# Reading an antibody interface, substitution by substitution

The target is a cupin domain-containing protein from Actinomycetes: MTATTSGQLAVIHLEIPPGGGMPEHDHGASQIVLIPVSGSVRVHHGRDVHTLVPGSAAHIDTGERVSLANPGTEPASLMVVASPPAFASRLEEWPIA

The starting antibody Fv, numbered sequentially along each chain, is: VH: EVQLVESGGGVVQPGGSLRLSCVASGFTFSSSDMNWVRQAPGKGLEWVAFVKNDGSKKYYAESVRGRFTISRDDSKNTVFLQMDSLRPEDTAIYYCAKMLSPDSTKTSIDDANHWGQGTLVTVSS VL: QSALTQPASVSGSPGQSITISCTGTTSDGGRFGFTSWYQQHPGKAPKAIIFDFSIRPSGISNRFSGSKFGNTASLTISGLQAEDEADYYCAAYASGNRYLFGGGTKVTVL

Modelled complex:
């Protein structure tokens, strides 16, 4: 994981291994934008299930809970934008499954 | 109410052919990737074939490649399995299933996975 | 060659927790995109209880949970009840555009 952080936002590069993901979670005080760079990621948001591919983005509001899955056989790479940046510290400590 | 209803099963001699049909209702068929999965008597599940929602990709288990053909007709909400050169080991209950694939389109938790009740195919002399 | 290996059977007493393992193995360096767990009662069609490694479809009790570590996925059933007695199959996408089921695990409630 690589991160770039300011007082207002953080940008984090996240890699999810094949068949891996992040269980359902929130982001504390932060809003999140997910931007796939390579591969694809399935996002579960409430009752919605959708696949993000490069060229798309997802916005997650403060307090919303999501989970991520990489159902494919290749690693998925994402940029994660968090504002305010506090979520970046949690993500650095997060075990990716 | 979601339903997947398979038909076309029956008894056939080795070397024969059958065509299975599966009619879908209660969900958006044209956005759904569809599969056939079989289960021989007393055995586990075996995936057989896959067709992408737009028909652009079709995949087959090695055990049926060259003998079985999956197809779909979205105007009838129907997926088909053409089975040729049947063998005794093809004897099984054949299930039609919606299952998410790695590049499946947007859906909801309620529509991610659906199975029919199956149709029996028996290949014997 | 790719396979998903499950124990043949697992048993537990009512109220206990049990865990079913599912390990992907390959002889050719293939990879797995683990996706699902299925429950099948005798004479019935399979039903998905977990997809995308940890997600429960609507109507599935939160007593069922899925997790993954390395090439091993696990299904945990907490608060075991008589109706949980069934066959359980793991499933995954494998390299080479294949979908695989494990051999199945018979769960017995004592």
């Amino acid at each position: 994981m690589t991160a770039t952080t300011s007082g207002q936002l953080a940008v984090i590069h996240l890699e999810i291994p094949p068949g891996g993901g992040m269980p359902e979670h929130d982001h504390g005080a932060s809003q999140i934008v997910l931007i796939p760079v390579s591969g694809s990621v399935r996002v579960h948001h409430g009752r919605d299930v959708h696949t993000l591919v490069p060229g798309s983005a997802a916005h997650i509001d403060t307090g919303e809970r999501v989970s991520l899955a990489n159902p494919g056989t290749e690693p998925a790479s994402l940029m994660v934008v968090a504002s305010p940046p506090a979520f970046a510290s949690r993500l650095e400590e997060w075990p990716i499954a | 109410e979601v339903q997947l209803v398979e038909s076309g099963g029956g008894v056939v001699q080795p070397g024969g052919s059958l065509r299975l049909s599966c009619v879908a209702s209660g969900f958006t068929f044209s956005s759904s990737d569809m599969n056939w999965v079989r289960q021989a008597p007393g055995k586990g599940l075996e995936w057989v074939a896959f067709v992408k929602n737009d028909g652009s990709k079709k995949y087959y288990a090695e055990s049926v490649r060259g003998r079985f053909t999956i197809s779909r007709d979205d105007s009838k909400n129907t997926v088909f399995l053409q089975m040729d050169s049947l063998r005794p080991e093809d004897t099984a209950i054949y299930y039609c299933a919606k299952m998410l694939s790695p590049d499946s389109t947007k859906t909801s938790i309620d529509d991610a996975n659906h199975w029919g009740q199956g149709t029996l195919v028996t290949v014997s002399s | 060659q790719s396979a998903l290996t499950q124990p043949a059977s697992v048993s537990g007493s009512p109220g206990q927790s049990i865990t079913i393992s599912c390990t992907g193995t390959t002889s050719d360096g293939g990879r797995f995109g683990f996706t699902s767990w299925y429950q099948q009662h005798p004479g019935k069609a399979p039903k998905a209880i977990i997809f995308d490694f940890s997600i429960r479809p609507s109507g599935i009790s939160n007593r069922f949970s899925g997790s993954k570590f390395g090439n091993t996925a696990s299904l945990t059933i907490s608060g075991l009840q008589a109706e949980d007695e069934a066959d359980y199959y793991c499933a995954a996408y494998a390299s080479g555009n294949r979908y695989l089921f494990g051999g199945g695990t018979k769960v017995t409630v004592l």

None of these binders has been made or tested, and all structures and outcomes are computed predictions.

## 1. Heavy L100A

Problem: Heavy L100, in CDR-H3, packs against target R42. Would L100A hurt the binder's predicted grip?

Solution: Yes, it is predicted to weaken binding. The mutant has no reliable pose, so its contacts are unknown. Alanine may be too short to support the loop as leucine does.

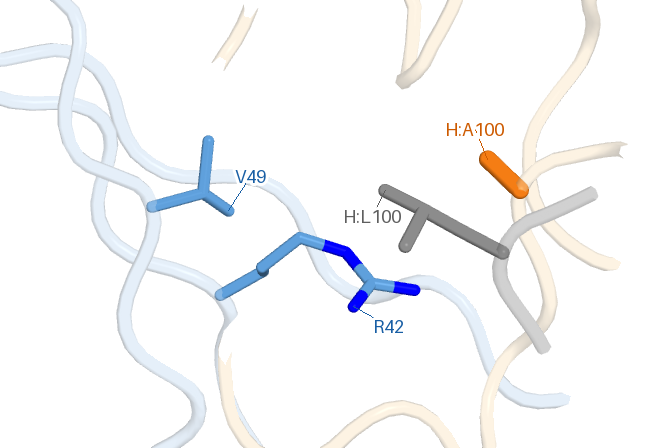
Heavy L100A near target R42 and V49, with the old side chain gray, the new one orange and target residues blue. Throughout, dashed lines are the polar contacts of just the one model drawn; the text counts only contacts that most of the models share.

## 2. Heavy P102L

Problem: Heavy P102, also in CDR-H3, rests on target P71 and G72. Is the P102L mutant a stronger binder in the predictions?

Solution: No, it is modelled as weaker, and its placement is uncertain. Proline's ring restrains the backbone, which may shape the loop for this target turn.

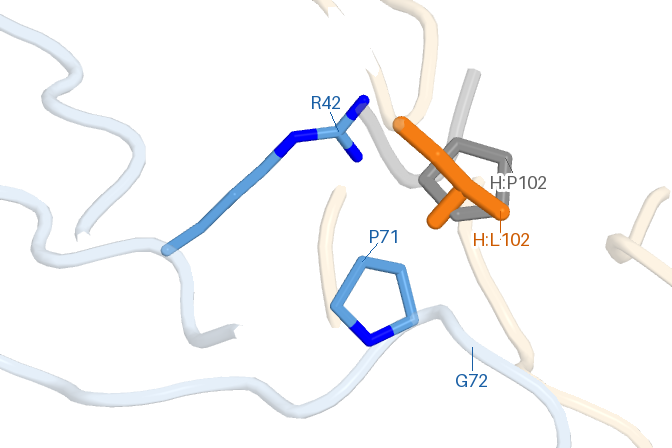
Heavy P102L beside target R42, P71 and G72.

## 3. Heavy L100R/S101G and light Y93D

Problem: Heavy L100 packs on target R42, heavy S101 has a backbone hydrogen bond to it, and light Y93, in CDR-L3, grazes target P71 and T73. May I ask whether these substitutions are bad news for predicted binding?

Solution: Yes, very bad news: predicted binding is far weaker, with no dependable pose. Arginine could repel target R42 and glycine could loosen the loop, but the three effects cannot be separated.

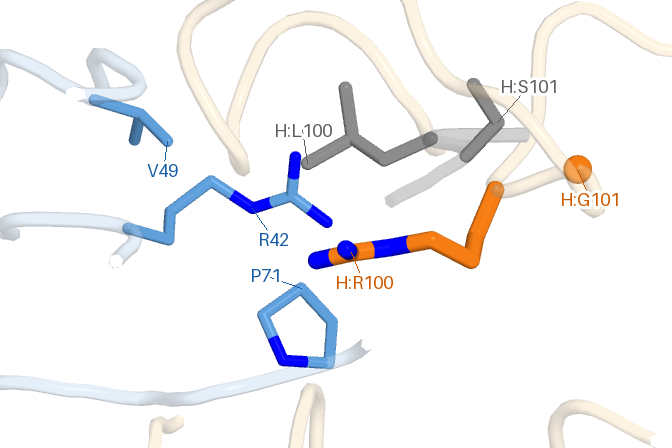
Heavy L100R/S101G near target R42, V49 and P71, with the designs superimposed.

## 4. Heavy P102A and light F32I/Y93W

Problem: Heavy P102 lies against target P71 and G72. Light F32, in CDR-L1, brushes target P18, G19, G72 and T73, and light Y93 brushes P71 and T73. Is this mutant predicted to bind worse than the running best?

Solution: Yes, it is computed to be worse, and its pose is unresolved. Losing proline fits the P102L result, although either light substitution could contribute.

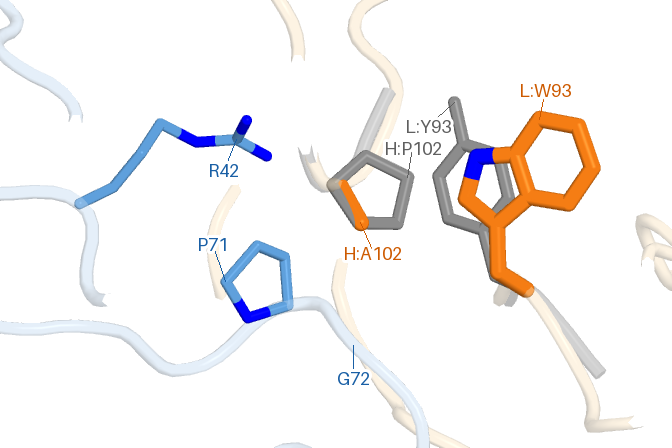
Heavy P102A and light Y93W with target R42, P71 and G72.

## 5. Heavy L100Q/D110Q and light S58E

Problem: Heavy L100 touches target R42. Target R47 takes a salt bridge from heavy D110 and a hydrogen bond from light S58. For predicted binding, is this mutant an upgrade or a downgrade?

Solution: A predicted downgrade, without a trustworthy pose. Neutral glutamine cannot keep the salt bridge, but leucine and serine are replaced too, so the cause stays open.

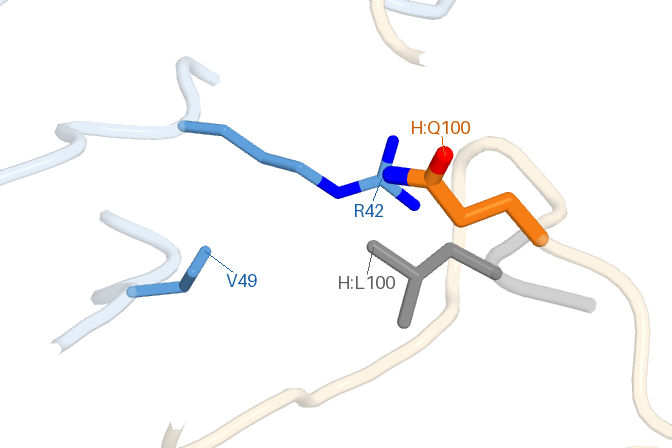
Heavy L100Q near target R42 and V49.

## 6. Light D52R

Problem: Light D52, in CDR-L2, packs on target R42 and H44, forming a salt bridge with the first and a hydrogen bond with the second. Rank D52R against the running best: which is predicted to bind more strongly?

Solution: The running best, by a large computed margin. The mutant cannot be placed with confidence. A bulky positive side chain facing target R42 probably turns attraction into repulsion.

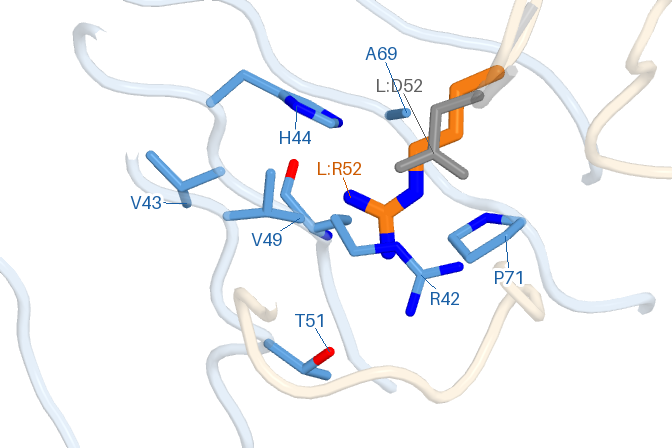
Light D52R amid target R42, H44, V49 and A69, with the designs superimposed.

## 7. Light F32Q

Problem: Light F32 only skims target P18, G19, G72 and T73. Would F32Q hurt the predicted grip?

Solution: Yes, it is expected to weaken binding, and no clear pose emerges. Such faint contacts hardly explain the loss. Perhaps the aromatic ring helps organize CDR-L1 itself.

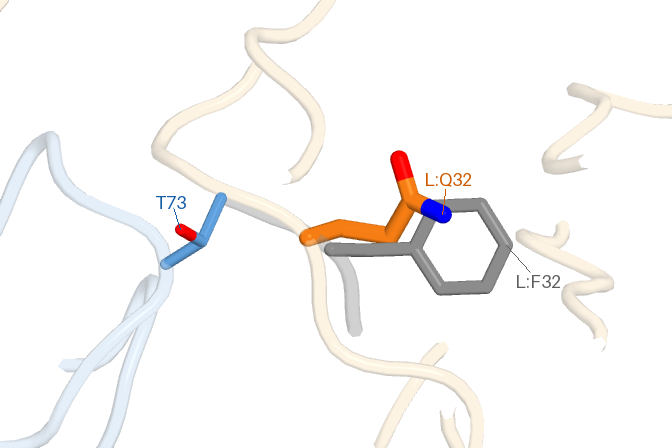
Light F32Q near target T73.

## 8. Heavy S101I/I109N and light F32M

Problem: Heavy S101 hydrogen-bonds through its backbone to target R42. Heavy I109 packs on target R47 and pairs backbones with it, while light F32 makes only glancing contacts. Is this mutant predicted to be stronger?

Solution: No, it is predicted to be weaker, with its position in doubt. Asparagine may suit the hydrocarbon stem of target R47 less than isoleucine does, but no substitution is isolated here.

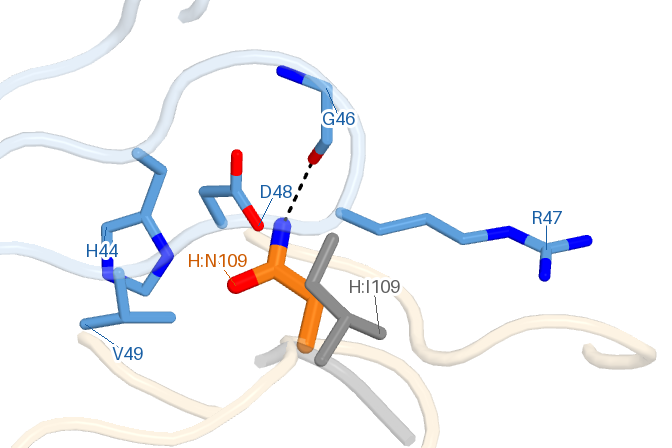
Heavy I109N beside target H44, G46, R47, D48 and V49.

## 9. Light R31K

Problem: Light R31, in CDR-L1, packs on target T73 and forms a salt bridge with target E74. If you don't mind my asking, is R31K bad news for predicted binding?

Solution: Neither good nor bad: modelled binding is about the same. Lysine packs on target P18 and T73 without the salt bridge, suggesting that the bridge is dispensable or the added packing compensates. The starting design remains the running best.

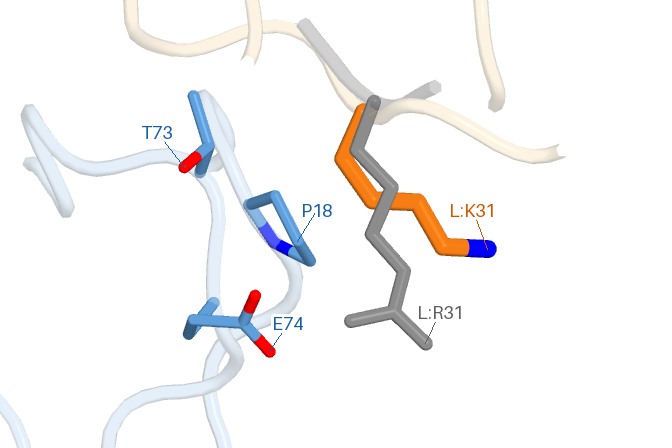
Light R31K with target P18, T73 and E74.

## 10. Light D52S

Problem: Light D52 engages target R42 by charge and target H44 by a hydrogen bond. Is D52S predicted to bind worse than the running best?

Solution: Yes, it is modelled as worse, and its contacts cannot be read reliably. Serine is small and polar but uncharged. With D52R, this suggests that removing the negative charge is costly and reversing it costlier still.

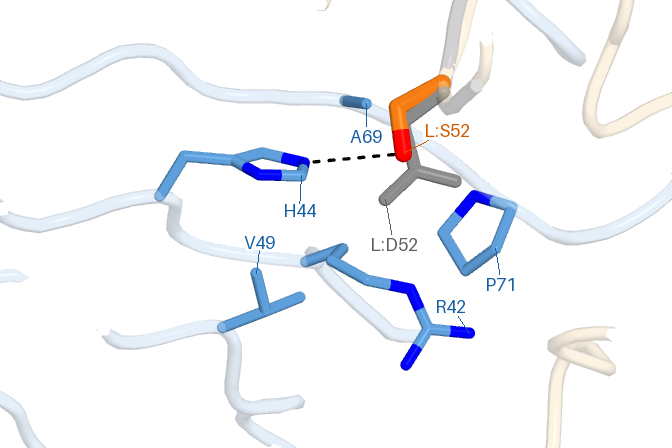
Light D52S among target R42, H44, V49, A69 and P71.

## 11. Heavy K106V

Problem: Heavy K106, in CDR-H3, packs against target H50. Is K106V an upgrade or a downgrade for predicted binding?

Solution: A predicted upgrade, and it becomes the running best. Valine packs on target V49 instead. Its branched, nonpolar side chain plausibly suits this strand, and it removes a positive charge near target arginines. The gain comes even though heavy L100 and S101 lose their contacts with target R42, and heavy S104 its backbone hydrogen bond to target T51.

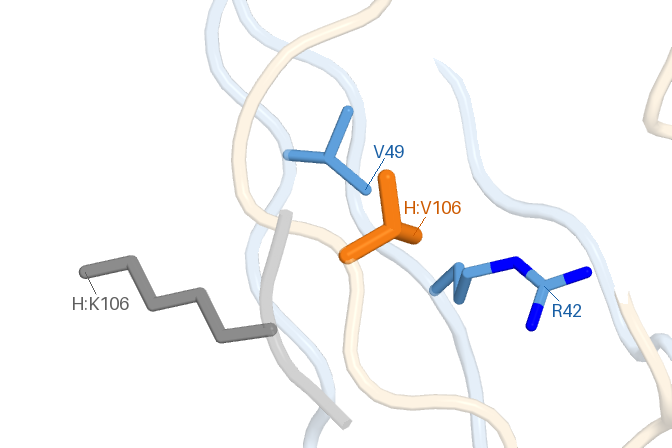
Heavy K106V near target R42 and V49, with the designs superimposed.

## 12. Light S95K

Problem: Light S95, in CDR-L3, just reaches target T73. Rank S95K against the running best: which is expected to bind more strongly?

Solution: Neither; they look equivalent in the predictions, and S95K is not kept. Lysine also only grazes target T73. Heavy S101 regains its bond to target R42 and light F53 gains packing on target A97, while light R31 loses its bridge to target E74. These shifts may cancel.

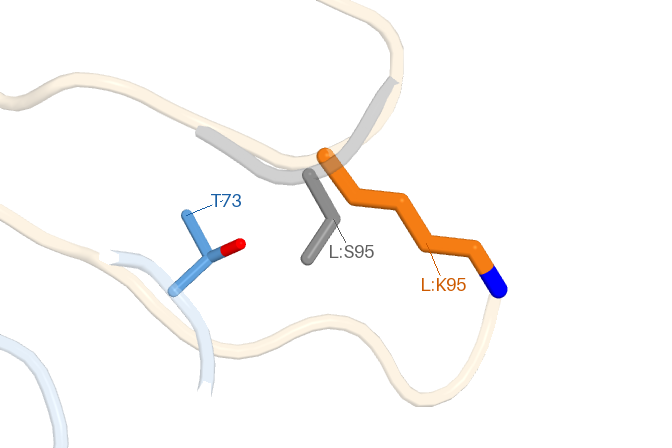
Light S95K near target T73.

## 13. Light R31T/F34A/A94Q

Problem: Light R31 packs on target T73 and bridges to E74. Light F34 packs on target P71 and shares a backbone hydrogen bond with it, while light A94 brushes target T73. Would these substitutions hurt the predicted grip?

Solution: No, they are predicted to improve it, and all three join K106V in the running best. Light T31 gives up the salt bridge, packs on target P18 and T73, and hydrogen-bonds to the T73 backbone. Light A34 keeps only the backbone bond, and light Q94 stays marginal. Light F53, K68 and S95 gain packing on target A97, G20 and T73, respectively. Smaller side chains may let CDR-L1 settle closer, but the credit belongs to the set.

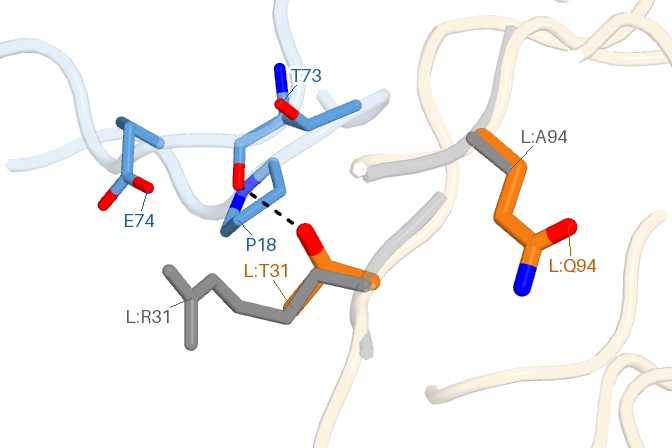
Light R31T/A94Q with target P18, T73 and E74.

## 14. Light F53L

Problem: Light F53, in CDR-L2, covers target G20, G21, A69 and A97. Is F53L a stronger binder in the predictions?

Solution: No, it is predicted to bind about as well, so phenylalanine stays. Leucine retains only target G20. Light A34 loses its bond to target P71 and light K68 its packing on G20, but light F32 and K68 gain hydrogen bonds to the target G19 backbone, possibly offsetting the losses.

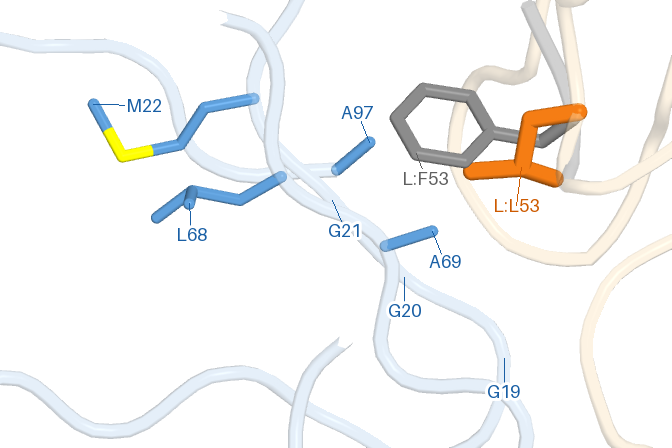
Light F53L near target G19, G20, G21, A69 and A97.

## 15. Heavy M99I

Problem: Heavy M99, at the base of CDR-H3, has no lasting contact with the target. May I ask whether M99I is bad news for predicted binding?

Solution: Neither good nor bad in the predictions, and it is not carried forward. Isoleucine makes no consistent contact either, and light S95 loses its packing on target T73. A nonpolar swap off the interface seems to be tolerated.

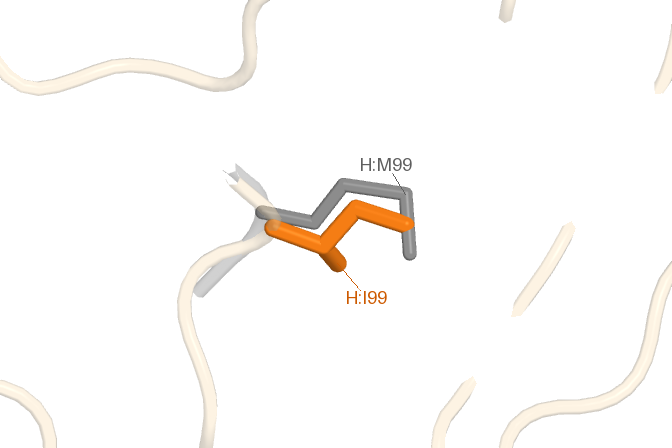
Heavy M99I, with no target residue close enough to draw.

## What this target wants

The best design carries heavy K106V and light R31T/F34A/A94Q: VH: EVQLVESGGGVVQPGGSLRLSCVASGFTFSSSDMNWVRQAPGKGLEWVAFVKNDGSKKYYAESVRGRFTISRDDSKNTVFLQMDSLRPEDTAIYYCAKMLSPDSTVTSIDDANHWGQGTLVTVSS VL: QSALTQPASVSGSPGQSITISCTGTTSDGGTFGATSWYQQHPGKAPKAIIFDFSIRPSGISNRFSGSKFGNTASLTISGLQAEDEADYYCAAYQSGNRYLFGGGTKVTVL

It is predicted to bind far better than the start, though its modelled interface is only moderately certain.

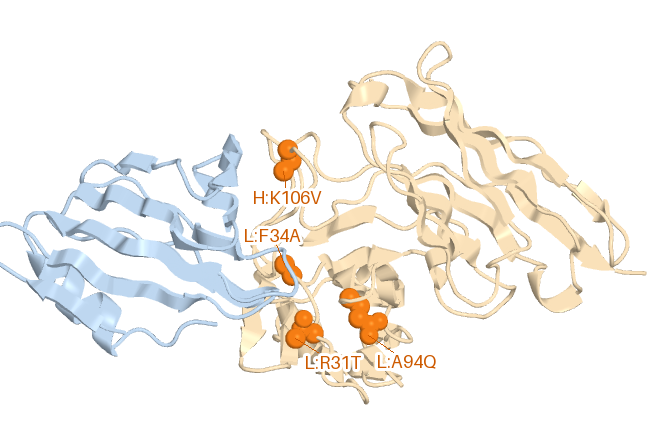
The final complex, target pale blue and binder pale orange, with side chains that differ from the start as orange spheres.

The predictions favor acidic partners for the target's arginines: light D52 at R42 and, on less direct evidence, heavy D110 at R47. They favor nonpolar valine at heavy 106 against target V49, beside the backbone pairing of heavy T107 and I109, and proline at heavy 102 against target P71 and G72.

Light F51 and I55 pack on target H44, while light F53 and K68 lie against the target's glycine-rich stretch, where leucine also serves at 53. Small side chains at light 31 and 34 are favored as a set with Q94, and the bridge to target E74 appears optional.

The predictions argue against serine and especially arginine at light 52, and against replacing heavy P102. They also discourage trimming heavy L100 or making light F32 polar, even though neither is a firm contact in the final model.